A threonine at the end of a helix, just before a loop, is the most distinctive feature of this site: it offers its backbone to a binder as well as its side chain. It belongs to the FAD assembly factor SdhE from Alphaproteobacteria, a small protein that helps attach the FAD cofactor to succinate dehydrogenase. The binder is a nanobody, numbered sequentially along the chain shown.

Target, SdhE: MTGDAELETRRKRLLYRSVYRGNKENDILLGQFARAHIAEFGIAELDQYERLLDTGDNEIFDWITGKVEVPTEADTPVLRKLLAFRVRF

Starting nanobody: DVQLVESGGGLVQPGGSLRLSCAASGDISKFYNTGWYRQAPGKQRELVATIYIGGRTVYADSVKGRFTISRDNAKNTVYLQMNSLRPEDTAVYYCNAILLLGGGGIPEYWGQGTLVTVSS

The two are predicted to dock like this:
């Protein structure tokens, strides 16, 4: 399997994980973000995003809304993109 | 339905200050975010500032250090304090709010706008 095919397979898997978390707010927030950005992610961004998706839904929501400060170990370029991302109606 | 009513716009000299208010008919403590956009003649509407339900704020680079967004949940009002105003801040300023209903809907509401003119 070529590297491009492996990347695309990984992008599809992480998009699925973004849309179907089982928490309605995060499904919307992460689903829209992934649809807008996942195609541009290379290996480093996909690693950062996969670690983010391993994080609990309440933690992600609290970071996005500012209820809890982002800890240093979670503060990645991909998370910064998520924090800058505006959901659409 | 949520209604948003802006006030506080007007004519001000460069270097001056204005405070915009956005009064909401709904409980703003439950809005996902509330914020301000502006549109100058012939330009696209652009984000100025947003405050999220958890307190995080985001500003356009062009206003950082000069504008401050805040909210008063008891008064159901979001404010934009605008200092060191410049002619390029001249625009109609719109209040915007987004709710997350939990059922998959993302209703977005806009006010009618308040004009800010910065001129000698």
């Amino acid at each position: 399997m070529t590297g491009d095919a492996e990347l695309e397979t990984r992008r599809k898997r992480l998009l699925y994980r973004s849309v179907y978390r089982g928490n309605k707010e995060n499904d919307i927030l992460l689903g829209q973000f992934a649809r807008a950005h996942i195609a541009e992610f290379g290996i480093a961004e996909l690693d950062q995003y996969e670690r983010l998706l391993d994080t609990g839904d309440n933690e992600i929501f609290d970071w996005i809304t500012g209820k809890v400060e982002v800890p240093t170990e979670a503060d990645t370029p991909v998370l910064r993109k998520l924090l800058a991302f505006r959901v659409r109606f | 339905d949520v209604q948003l009513v802006e006030s506080g716009g007007g004519l001000v000299q460069p270097g001056g200050s204005l405070r915009l208010s956005c009064a909401a008919s709904g409980d703003i403590s439950k809005f996902y975010n509330t914020g301000w956009y502006r549109q100058a003649p012939g330009k696209q509407r652009e984000l100025v500032a947003t405050i999220y339900i958890g307190g995080r704020t985001v500003y356009a680079d062009s206003v950082k250090g000069r504008f401050t967004i805040s909210r008063d949940n008891a008064k159901n009002t979001v404010y934009l304090q605008m200092n060191s105003l410049r002619p390029e801040d001249t625009a109609v300023y719109y209040c915007n709010a987004i709710l997350l209903l939990g059922g998959g809907g993302i209703p977005e509401y806009w006010g009618q706008g308040t004009l800010v003119t910065v001129s000698s």

The threonine is Thr65. Around it the target shows a mostly greasy surface, made of Ile28, Leu29, Phe61, Ile64, Leu83, Val87 and Phe89, with charged Lys24, Glu25, Lys67 and Arg86 among or beside them. In the starting design, CDR2 lies along Thr65: Gly54, Gly55 and Arg56 each make backbone-to-backbone hydrogen bonds with it, while Tyr52 and Ile53 rest against it. Tyr32 in CDR1 covers Leu29, Phe61, Ile64 and Thr65. CDR3 reaches the rest, with Leu100 on Glu25 and Leu29, Ile106 on Ile28, Ile98 on Val87 and Glu108 on Phe89.

The structures and the effects on binding described here come from a structure prediction model; they are reasonable guesses, and nothing has been measured.

### Variant 1: Arg56Ser

Arg56 sits in CDR2 and does several jobs at once. Its backbone bonds to the backbone of Thr65, its side chain hydrogen-bonds to the backbone of Ile64 and Leu83, and its length lies against Leu83. The change puts a short, uncharged serine there.

This variant is less likely to bind, by the model, and the starting design remains the current lead. The model does not settle on a clear position for the variant, so its new contacts cannot be read. A likely reason is reach: serine is polar but much too short to replace the arginine side chain.

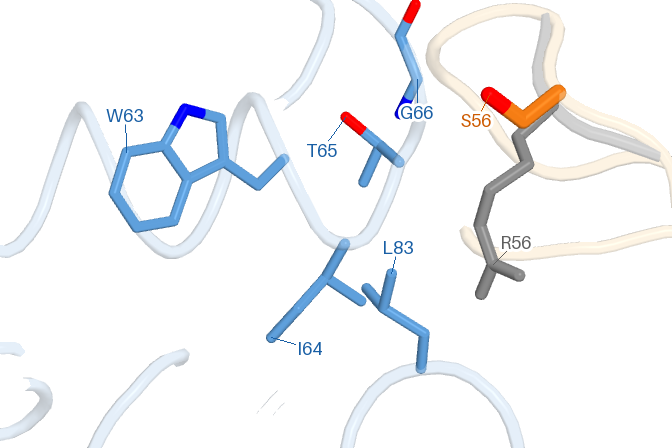
Arg56Ser, with the old side chain in gray, the new one in orange and target residues Ile64, Thr65 and Leu83 in blue, the variant placed in the earlier design's pose. Here and below, any dashes link polar atoms that lie close in one sampled model; some don't hold up in repeat predictions, and the text doesn't count them.

### Variant 2: Tyr52Ile/Gly105Tyr

Tyr52, in CDR2, lays its ring against Thr65. Gly105, in CDR3, comes only lightly near Ile28. One change removes an aromatic ring and the other adds one.

The pair is predicted to impair binding, so neither change is kept. No reliable placement emerges to show what Ile52 or Tyr105 would touch. Isoleucine is greasy but lacks the tyrosine's ring and hydroxyl, which may matter at Thr65; the bulk added at 105 could equally be at fault, and the pair cannot separate them.

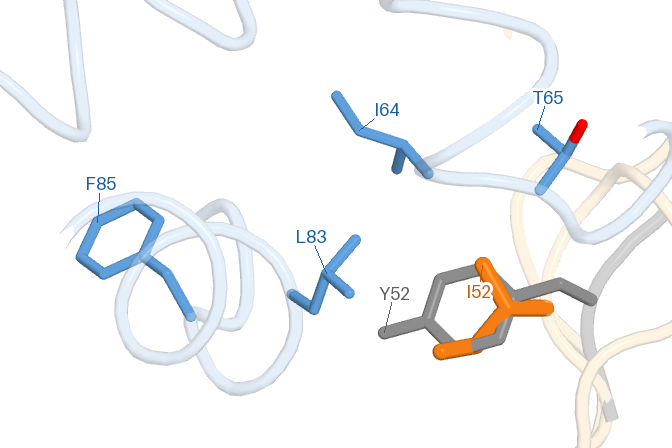
Tyr52Ile beside target residues Ile64, Thr65 and Leu83, placed in the earlier design's pose.

### Variant 3: Gly54Lys/Leu100Trp/Gly103Trp

Gly54 bonds through its backbone to Thr65. Leu100 covers Glu25 and Leu29, and Gly103 has a passing contact with Lys24. All three changes bring in larger side chains, one in CDR2 and two in CDR3.

By the model, this variant is predicted to bind worse than the current lead, which stands. The variant's own contacts are too uncertain to describe. Adding so much bulk at once is a plausible cause, but nothing here shows which of the three positions suffers.

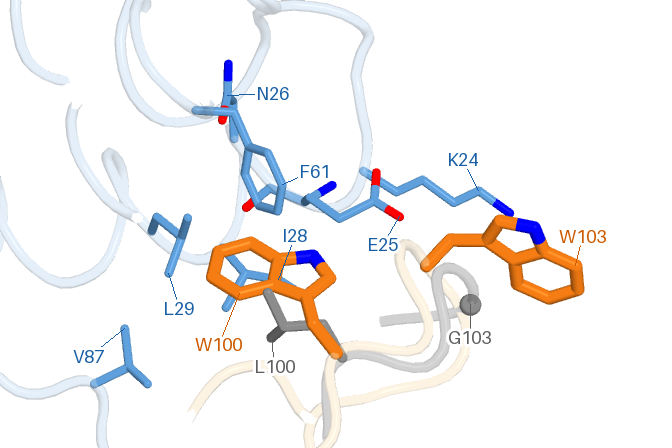
Leu100Trp and Gly103Trp near target residues Lys24, Glu25, Ile28 and Leu29, placed in the earlier design's pose.

### Variant 4: Tyr32Pro/Arg56Lys/Gly105Ala

Tyr32 spreads over Leu29, Phe61, Ile64 and Thr65. Arg56 holds the backbone of Ile64, Thr65 and Leu83 and covers Leu83, while Gly105 lightly meets Ile28. Proline removes the ring at 32, lysine keeps the positive charge at 56, and alanine adds a single methyl group at 105.

Binding is predicted to be impaired, and the three changes are dropped. Where the new side chains end up is unclear. The loss of the aromatic surface at Tyr32 is one likely contributor, though the variant does not isolate it.

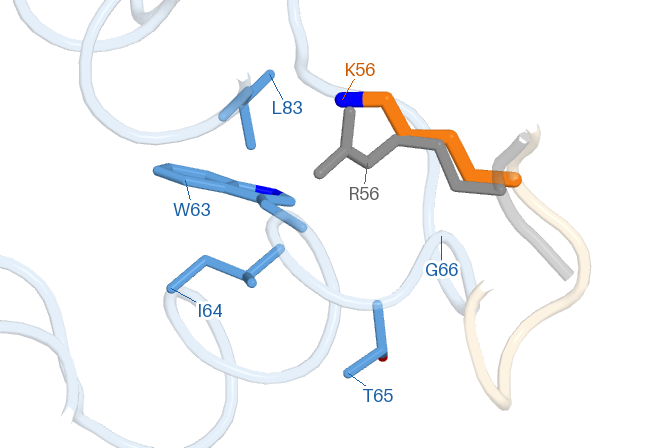
Arg56Lys near target residues Ile64, Thr65 and Leu83, placed in the earlier design's pose.

### Variant 5: Gly54Glu

This single change returns to Gly54, whose backbone pairs with that of Thr65. Glutamate brings a long, negatively charged side chain to a spot near the target's Lys67, where opposite charges might attract.

The model rates this variant as less likely to bind, and glycine stays in the lead. It gives no dependable view of Glu54. Since a favorable charge nearby does not rescue the change, the added size where glycine has no side chain is the likelier problem.

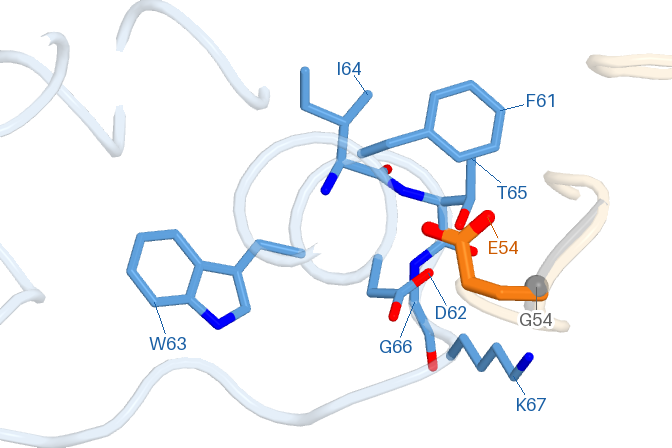
Gly54Glu near target residues Ile64, Thr65, Gly66 and Lys67, placed in the earlier design's pose.

### Variant 6: Gly54Ser/Arg56Gln/Ile106Leu

Gly54 and Arg56 both bond to Thr65 through their backbones, and Arg56 also grips Ile64 and Leu83 with its side chain. Ile106, in CDR3, sits against Ile28. The changes are modest in size: a small polar side chain at 54, an uncharged one that can still hydrogen-bond at 56, and a greasy one of equal size at 106.

The combination is predicted to bind worse, and the lead is unchanged. Its contacts remain unresolved. Glutamine is shorter than arginine and carries no charge, which may weaken the hold on Ile64 and Leu83, but the other two changes share the blame.

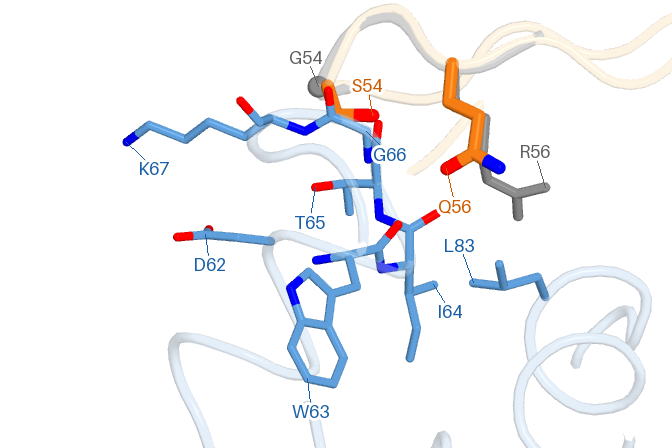
Gly54Ser and Arg56Gln near target residues Ile64, Thr65, Lys67 and Leu83, placed in the earlier design's pose.

### Variant 7: Glu108Tyr

Glu108, late in CDR3, lies against Phe89, with the basic Arg86 in the same region of the target. Tyrosine swaps the negative charge for an aromatic ring, which might be expected to suit a phenylalanine.

It does not help here: the model predicts impaired binding, and Glu108 remains. Tyr108 has no trustworthy position. Losing a negative charge near Arg86 is a possible reason, although the lead shows no direct contact between Glu108 and that arginine.

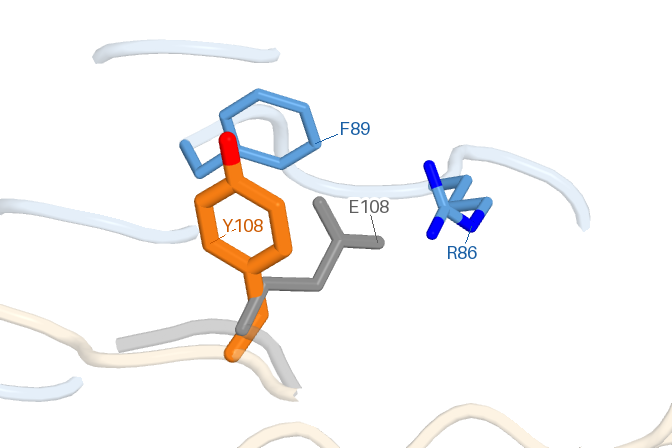
Glu108Tyr near target residues Arg86 and Phe89, placed in the earlier design's pose.

### Variant 8: Gly55Met/Arg56Met/Gly103Tyr

Gly55 bonds by its backbone to Thr65, next to Arg56 with its bonds to Ile64, Thr65 and Leu83. Gly103 is only loosely near Lys24. Methionine at 56 keeps length and greasiness but gives up charge and hydrogen bonding; the two glycines gain sizeable side chains.

This variant is less likely to bind than the lead, by the model, and none of it is carried forward. The prediction leaves the new contacts open. Methionine cannot hydrogen-bond to the target as the arginine side chain does, a probable part of the loss alongside the new bulk.

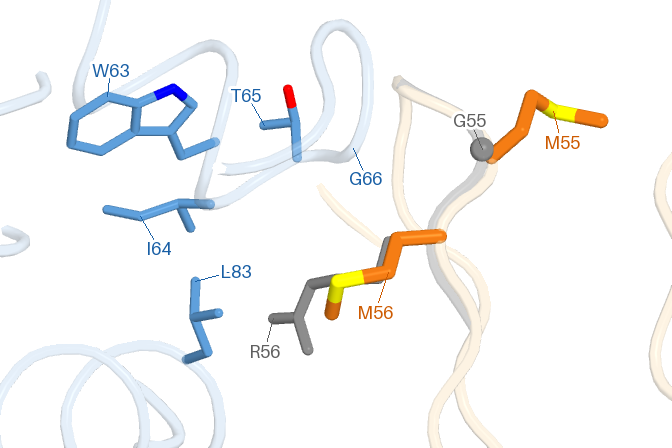
Gly55Met and Arg56Met near target residues Ile64, Thr65 and Leu83, placed in the earlier design's pose.

### Variant 9: Val58Asp/Ile98Leu

Val58, at the far end of CDR2, has no steady contact with the target. Ile98, early in CDR3, sits against Val87. One change introduces a negative charge; the other only reshapes a greasy side chain.

The pair is predicted to improve binding and becomes the current lead, with both changes carried forward. Asp58 now lightly meets Leu83, and Leu98 touches Val87 less than Ile98 did. The clearest gain is elsewhere: Ile53 now also rests on Phe61. That extra greasy contact may explain the improvement, but credit cannot be divided between the two changes.

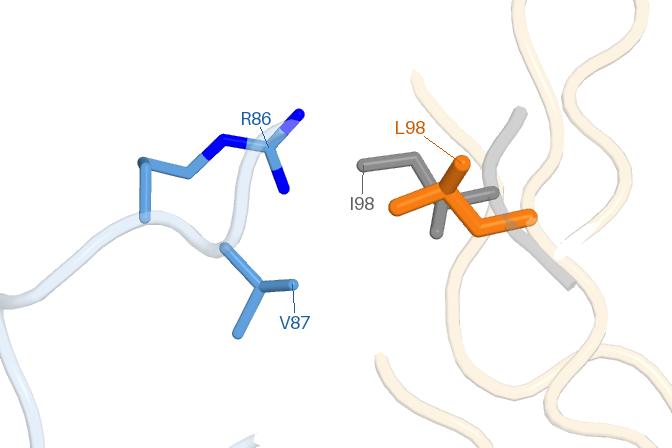
Ile98Leu near target residues Arg86 and Val87.

### Variant 10: Tyr32Val/Arg56Met/Leu101Glu

Tyr32 still covers Leu29, Phe61, Ile64 and Thr65, and Arg56 still holds Ile64, Thr65 and Leu83. Leu101, in CDR3, lightly meets Lys24. Valine is greasy but small, methionine is uncharged, and glutamate could attract the lysine.

Binding is predicted to be far worse, and the lead holds. No clear contacts can be assigned to the new side chains. Valine offers much less surface than tyrosine for the greasy patch, which probably contributes; the possible attraction between Glu101 and Lys24 evidently does not compensate.

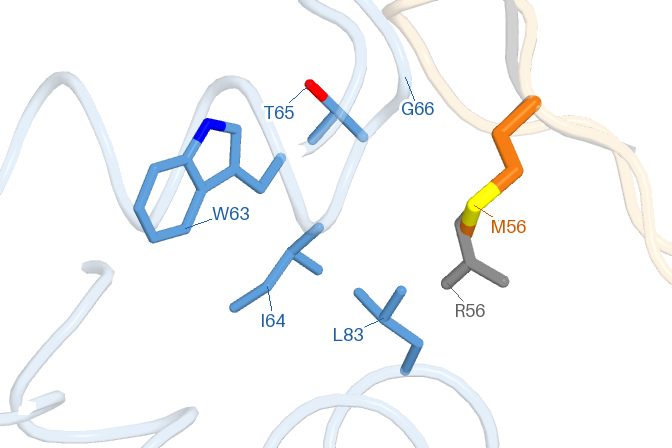
Arg56Met near target residues Ile64, Thr65 and Leu83, placed in the earlier design's pose.

### Variant 11: Leu100Phe/Leu101Val/Gly102Ser

These three neighbors sit at the tip of CDR3. Leu100 covers Glu25 and Leu29, while Leu101 and Gly102 have only slight contact with Lys24. The changes put an aromatic ring at 100, a smaller greasy side chain at 101 and a small polar one at 102.

By the model, this variant is more likely to bind, and all three changes join the lead. Phe100 keeps Glu25 and Leu29 and adds Ile28, while Val101 and Ser102 lose their light touch on Lys24. The broader greasy contact of the phenylalanine is the likely source of the gain, though it is not tested alone.

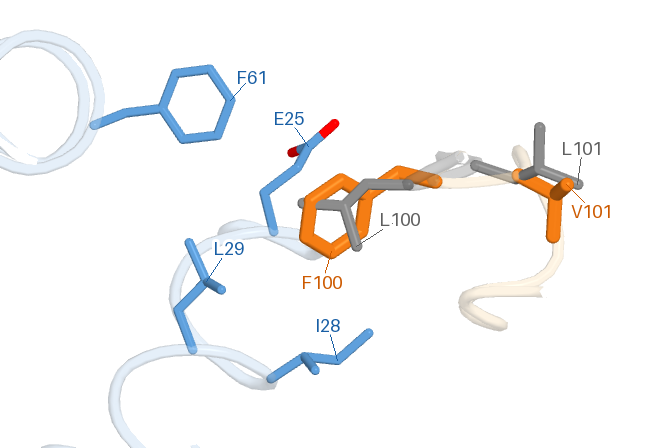
Leu100Phe and Leu101Val near target residues Glu25, Ile28 and Leu29.

### Variant 12: Tyr32His/Leu98Ser

Tyr32 keeps its place over Leu29, Phe61, Ile64 and Thr65. Leu98 has a light contact with Val87. Histidine retains a ring, smaller and more polar; serine replaces a greasy side chain with a short polar one.

The model predicts much worse binding, and both changes are rejected. It offers no firm contacts for either new residue. Both make the binder more polar where it faces greasy target residues, a reasonable explanation that does not tell the two apart.

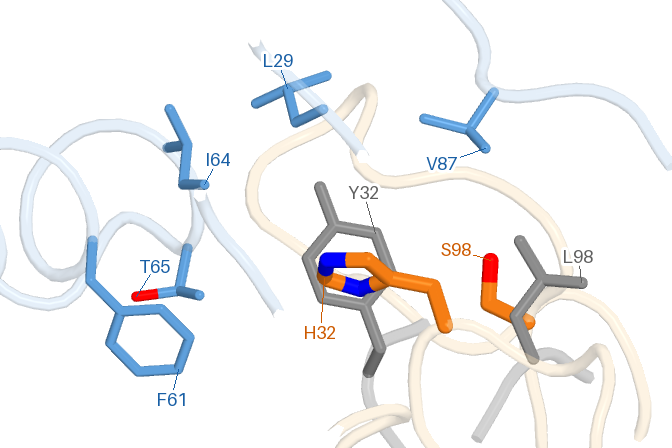
Tyr32His and Leu98Ser near target residues Leu29, Phe61, Ile64 and Val87.

### Variant 13: Asn96Lys

Asn96 lies at the start of CDR3 and makes no steady contact with the target. Lysine is longer and positively charged, and the nearest notable target residue is Arg86.

Despite the quiet position, this single change is predicted to make binding far worse, so asparagine stays. The contacts of Lys96 cannot be determined. Repulsion between two positive charges, Lys96 and Arg86, is a possible cause.

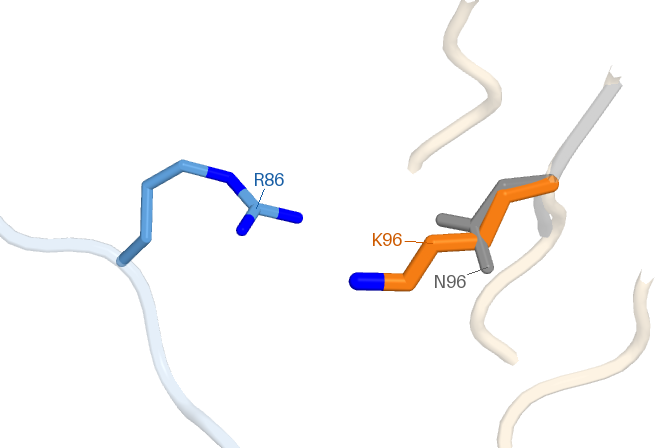
Asn96Lys near target residue Arg86, placed in the earlier design's pose.

### Variant 14: Ile53Leu/Arg56Lys/Gly105Ser

Ile53 rests on Phe61 and Thr65, Arg56 grips Ile64, Thr65 and Leu83, and Gly105 now lightly meets Phe89. All three changes are conservative in size or charge.

The variant is nonetheless predicted to bind far worse, and the lead is kept. Here the contacts are readable: Lys56 retains the hydrogen bonds but no longer covers Leu83, Leu53 loses Phe61, and Ser105 loses its light contact, while Leu98 gains Phe89. Reduced greasy contact may contribute, but these modest shifts do not fully explain so large a drop.

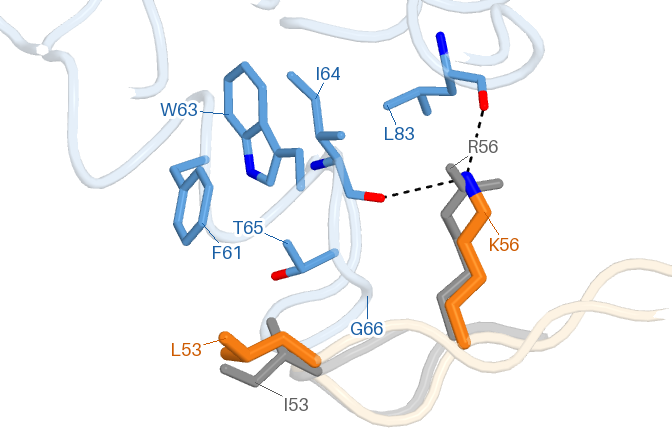
Ile53Leu and Arg56Lys near target residues Phe61, Ile64, Thr65 and Leu83.

### Variant 15: Tyr52Thr

Tyr52 lies against Thr65 in the lead. This single change keeps a hydroxyl but removes the aromatic ring.

Much worse binding is predicted, and Tyr52 remains. The model gives no settled contacts for Thr52. The smaller side chain probably cannot cover Thr65 as the tyrosine does.

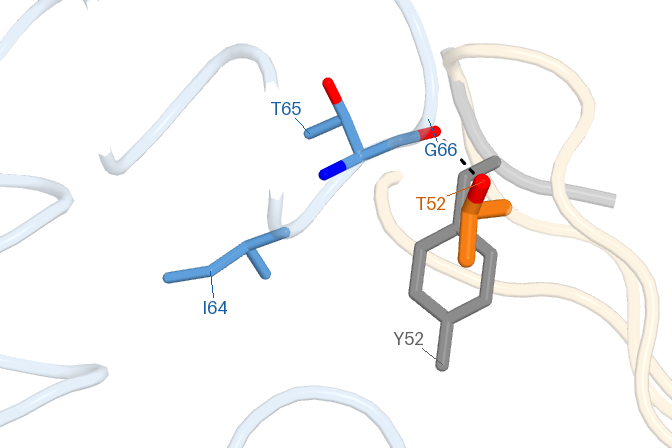
Tyr52Thr near target residues Ile64, Thr65 and Gly66.

### Variant 16: Pro107Asp

Pro107, near the end of CDR3, has a slight contact with Phe89. Aspartate replaces a rigid, greasy residue with a negatively charged one.

This change is predicted to improve binding, and it enters the lead. Asp107 itself has no steady contact with the target, but its neighbor Ile106 now reaches Val87. That added greasy contact is a plausible reason for the gain.

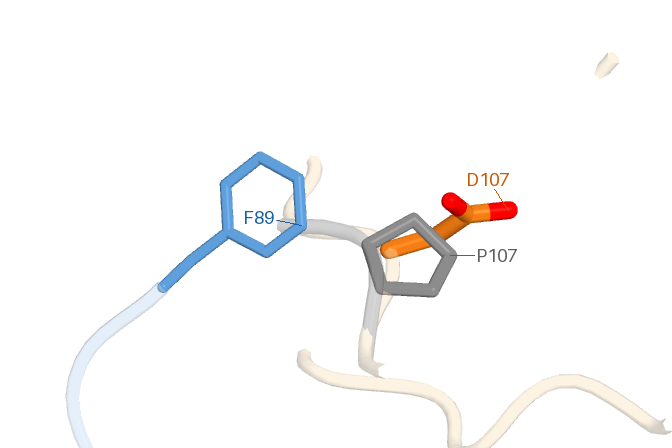
Pro107Asp near target residue Phe89.

### The resulting design

The overall best is the lead after Pro107Asp. It combines Val58Asp, Ile98Leu, Leu100Phe, Leu101Val, Gly102Ser and Pro107Asp, and is predicted to bind far better than the starting nanobody.

Final nanobody: DVQLVESGGGLVQPGGSLRLSCAASGDISKFYNTGWYRQAPGKQRELVATIYIGGRTDYADSVKGRFTISRDNAKNTVYLQMNSLRPEDTAVYYCNALLFVSGGGIDEYWGQGTLVTVSS

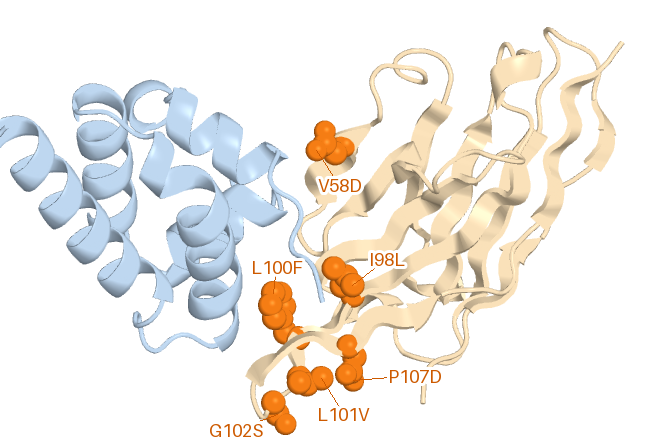
The whole final complex, with the target in pale blue, the nanobody in pale orange and the side chains that differ from the start as orange spheres.

### What this target wants from a binder

The predictions favor a CDR2 that runs closely along Thr65. Glycine is best kept at 54, where glutamate alone impairs predicted binding; at 55 the evidence is weaker, since methionine is tried only alongside other changes. Tyrosine suits 52, as threonine alone is much worse. Arginine at 56 combines backbone bonding, side-chain hydrogen bonds and cover for Leu83. Serine alone is worse there, and every variant with lysine, glutamine or methionine also loses, though always in company.

The greasy patch of Leu29, Phe61 and Ile64 favors a broad aromatic side chain, supplied by Tyr32; proline, valine and histidine all appear in losing combinations. Ile53 adds to this patch through Phe61. In CDR3, the predictions favor phenylalanine at 100 against Ile28 and Leu29, and isoleucine at 106 against Ile28, Val87 and Phe89, with the caution that neither is isolated.

Near Arg86, a new positive charge at 96 is best avoided, and Glu108 is best left in place. Aspartate at 107 is favored even without touching the target, a reminder that a residue can matter through its neighbors.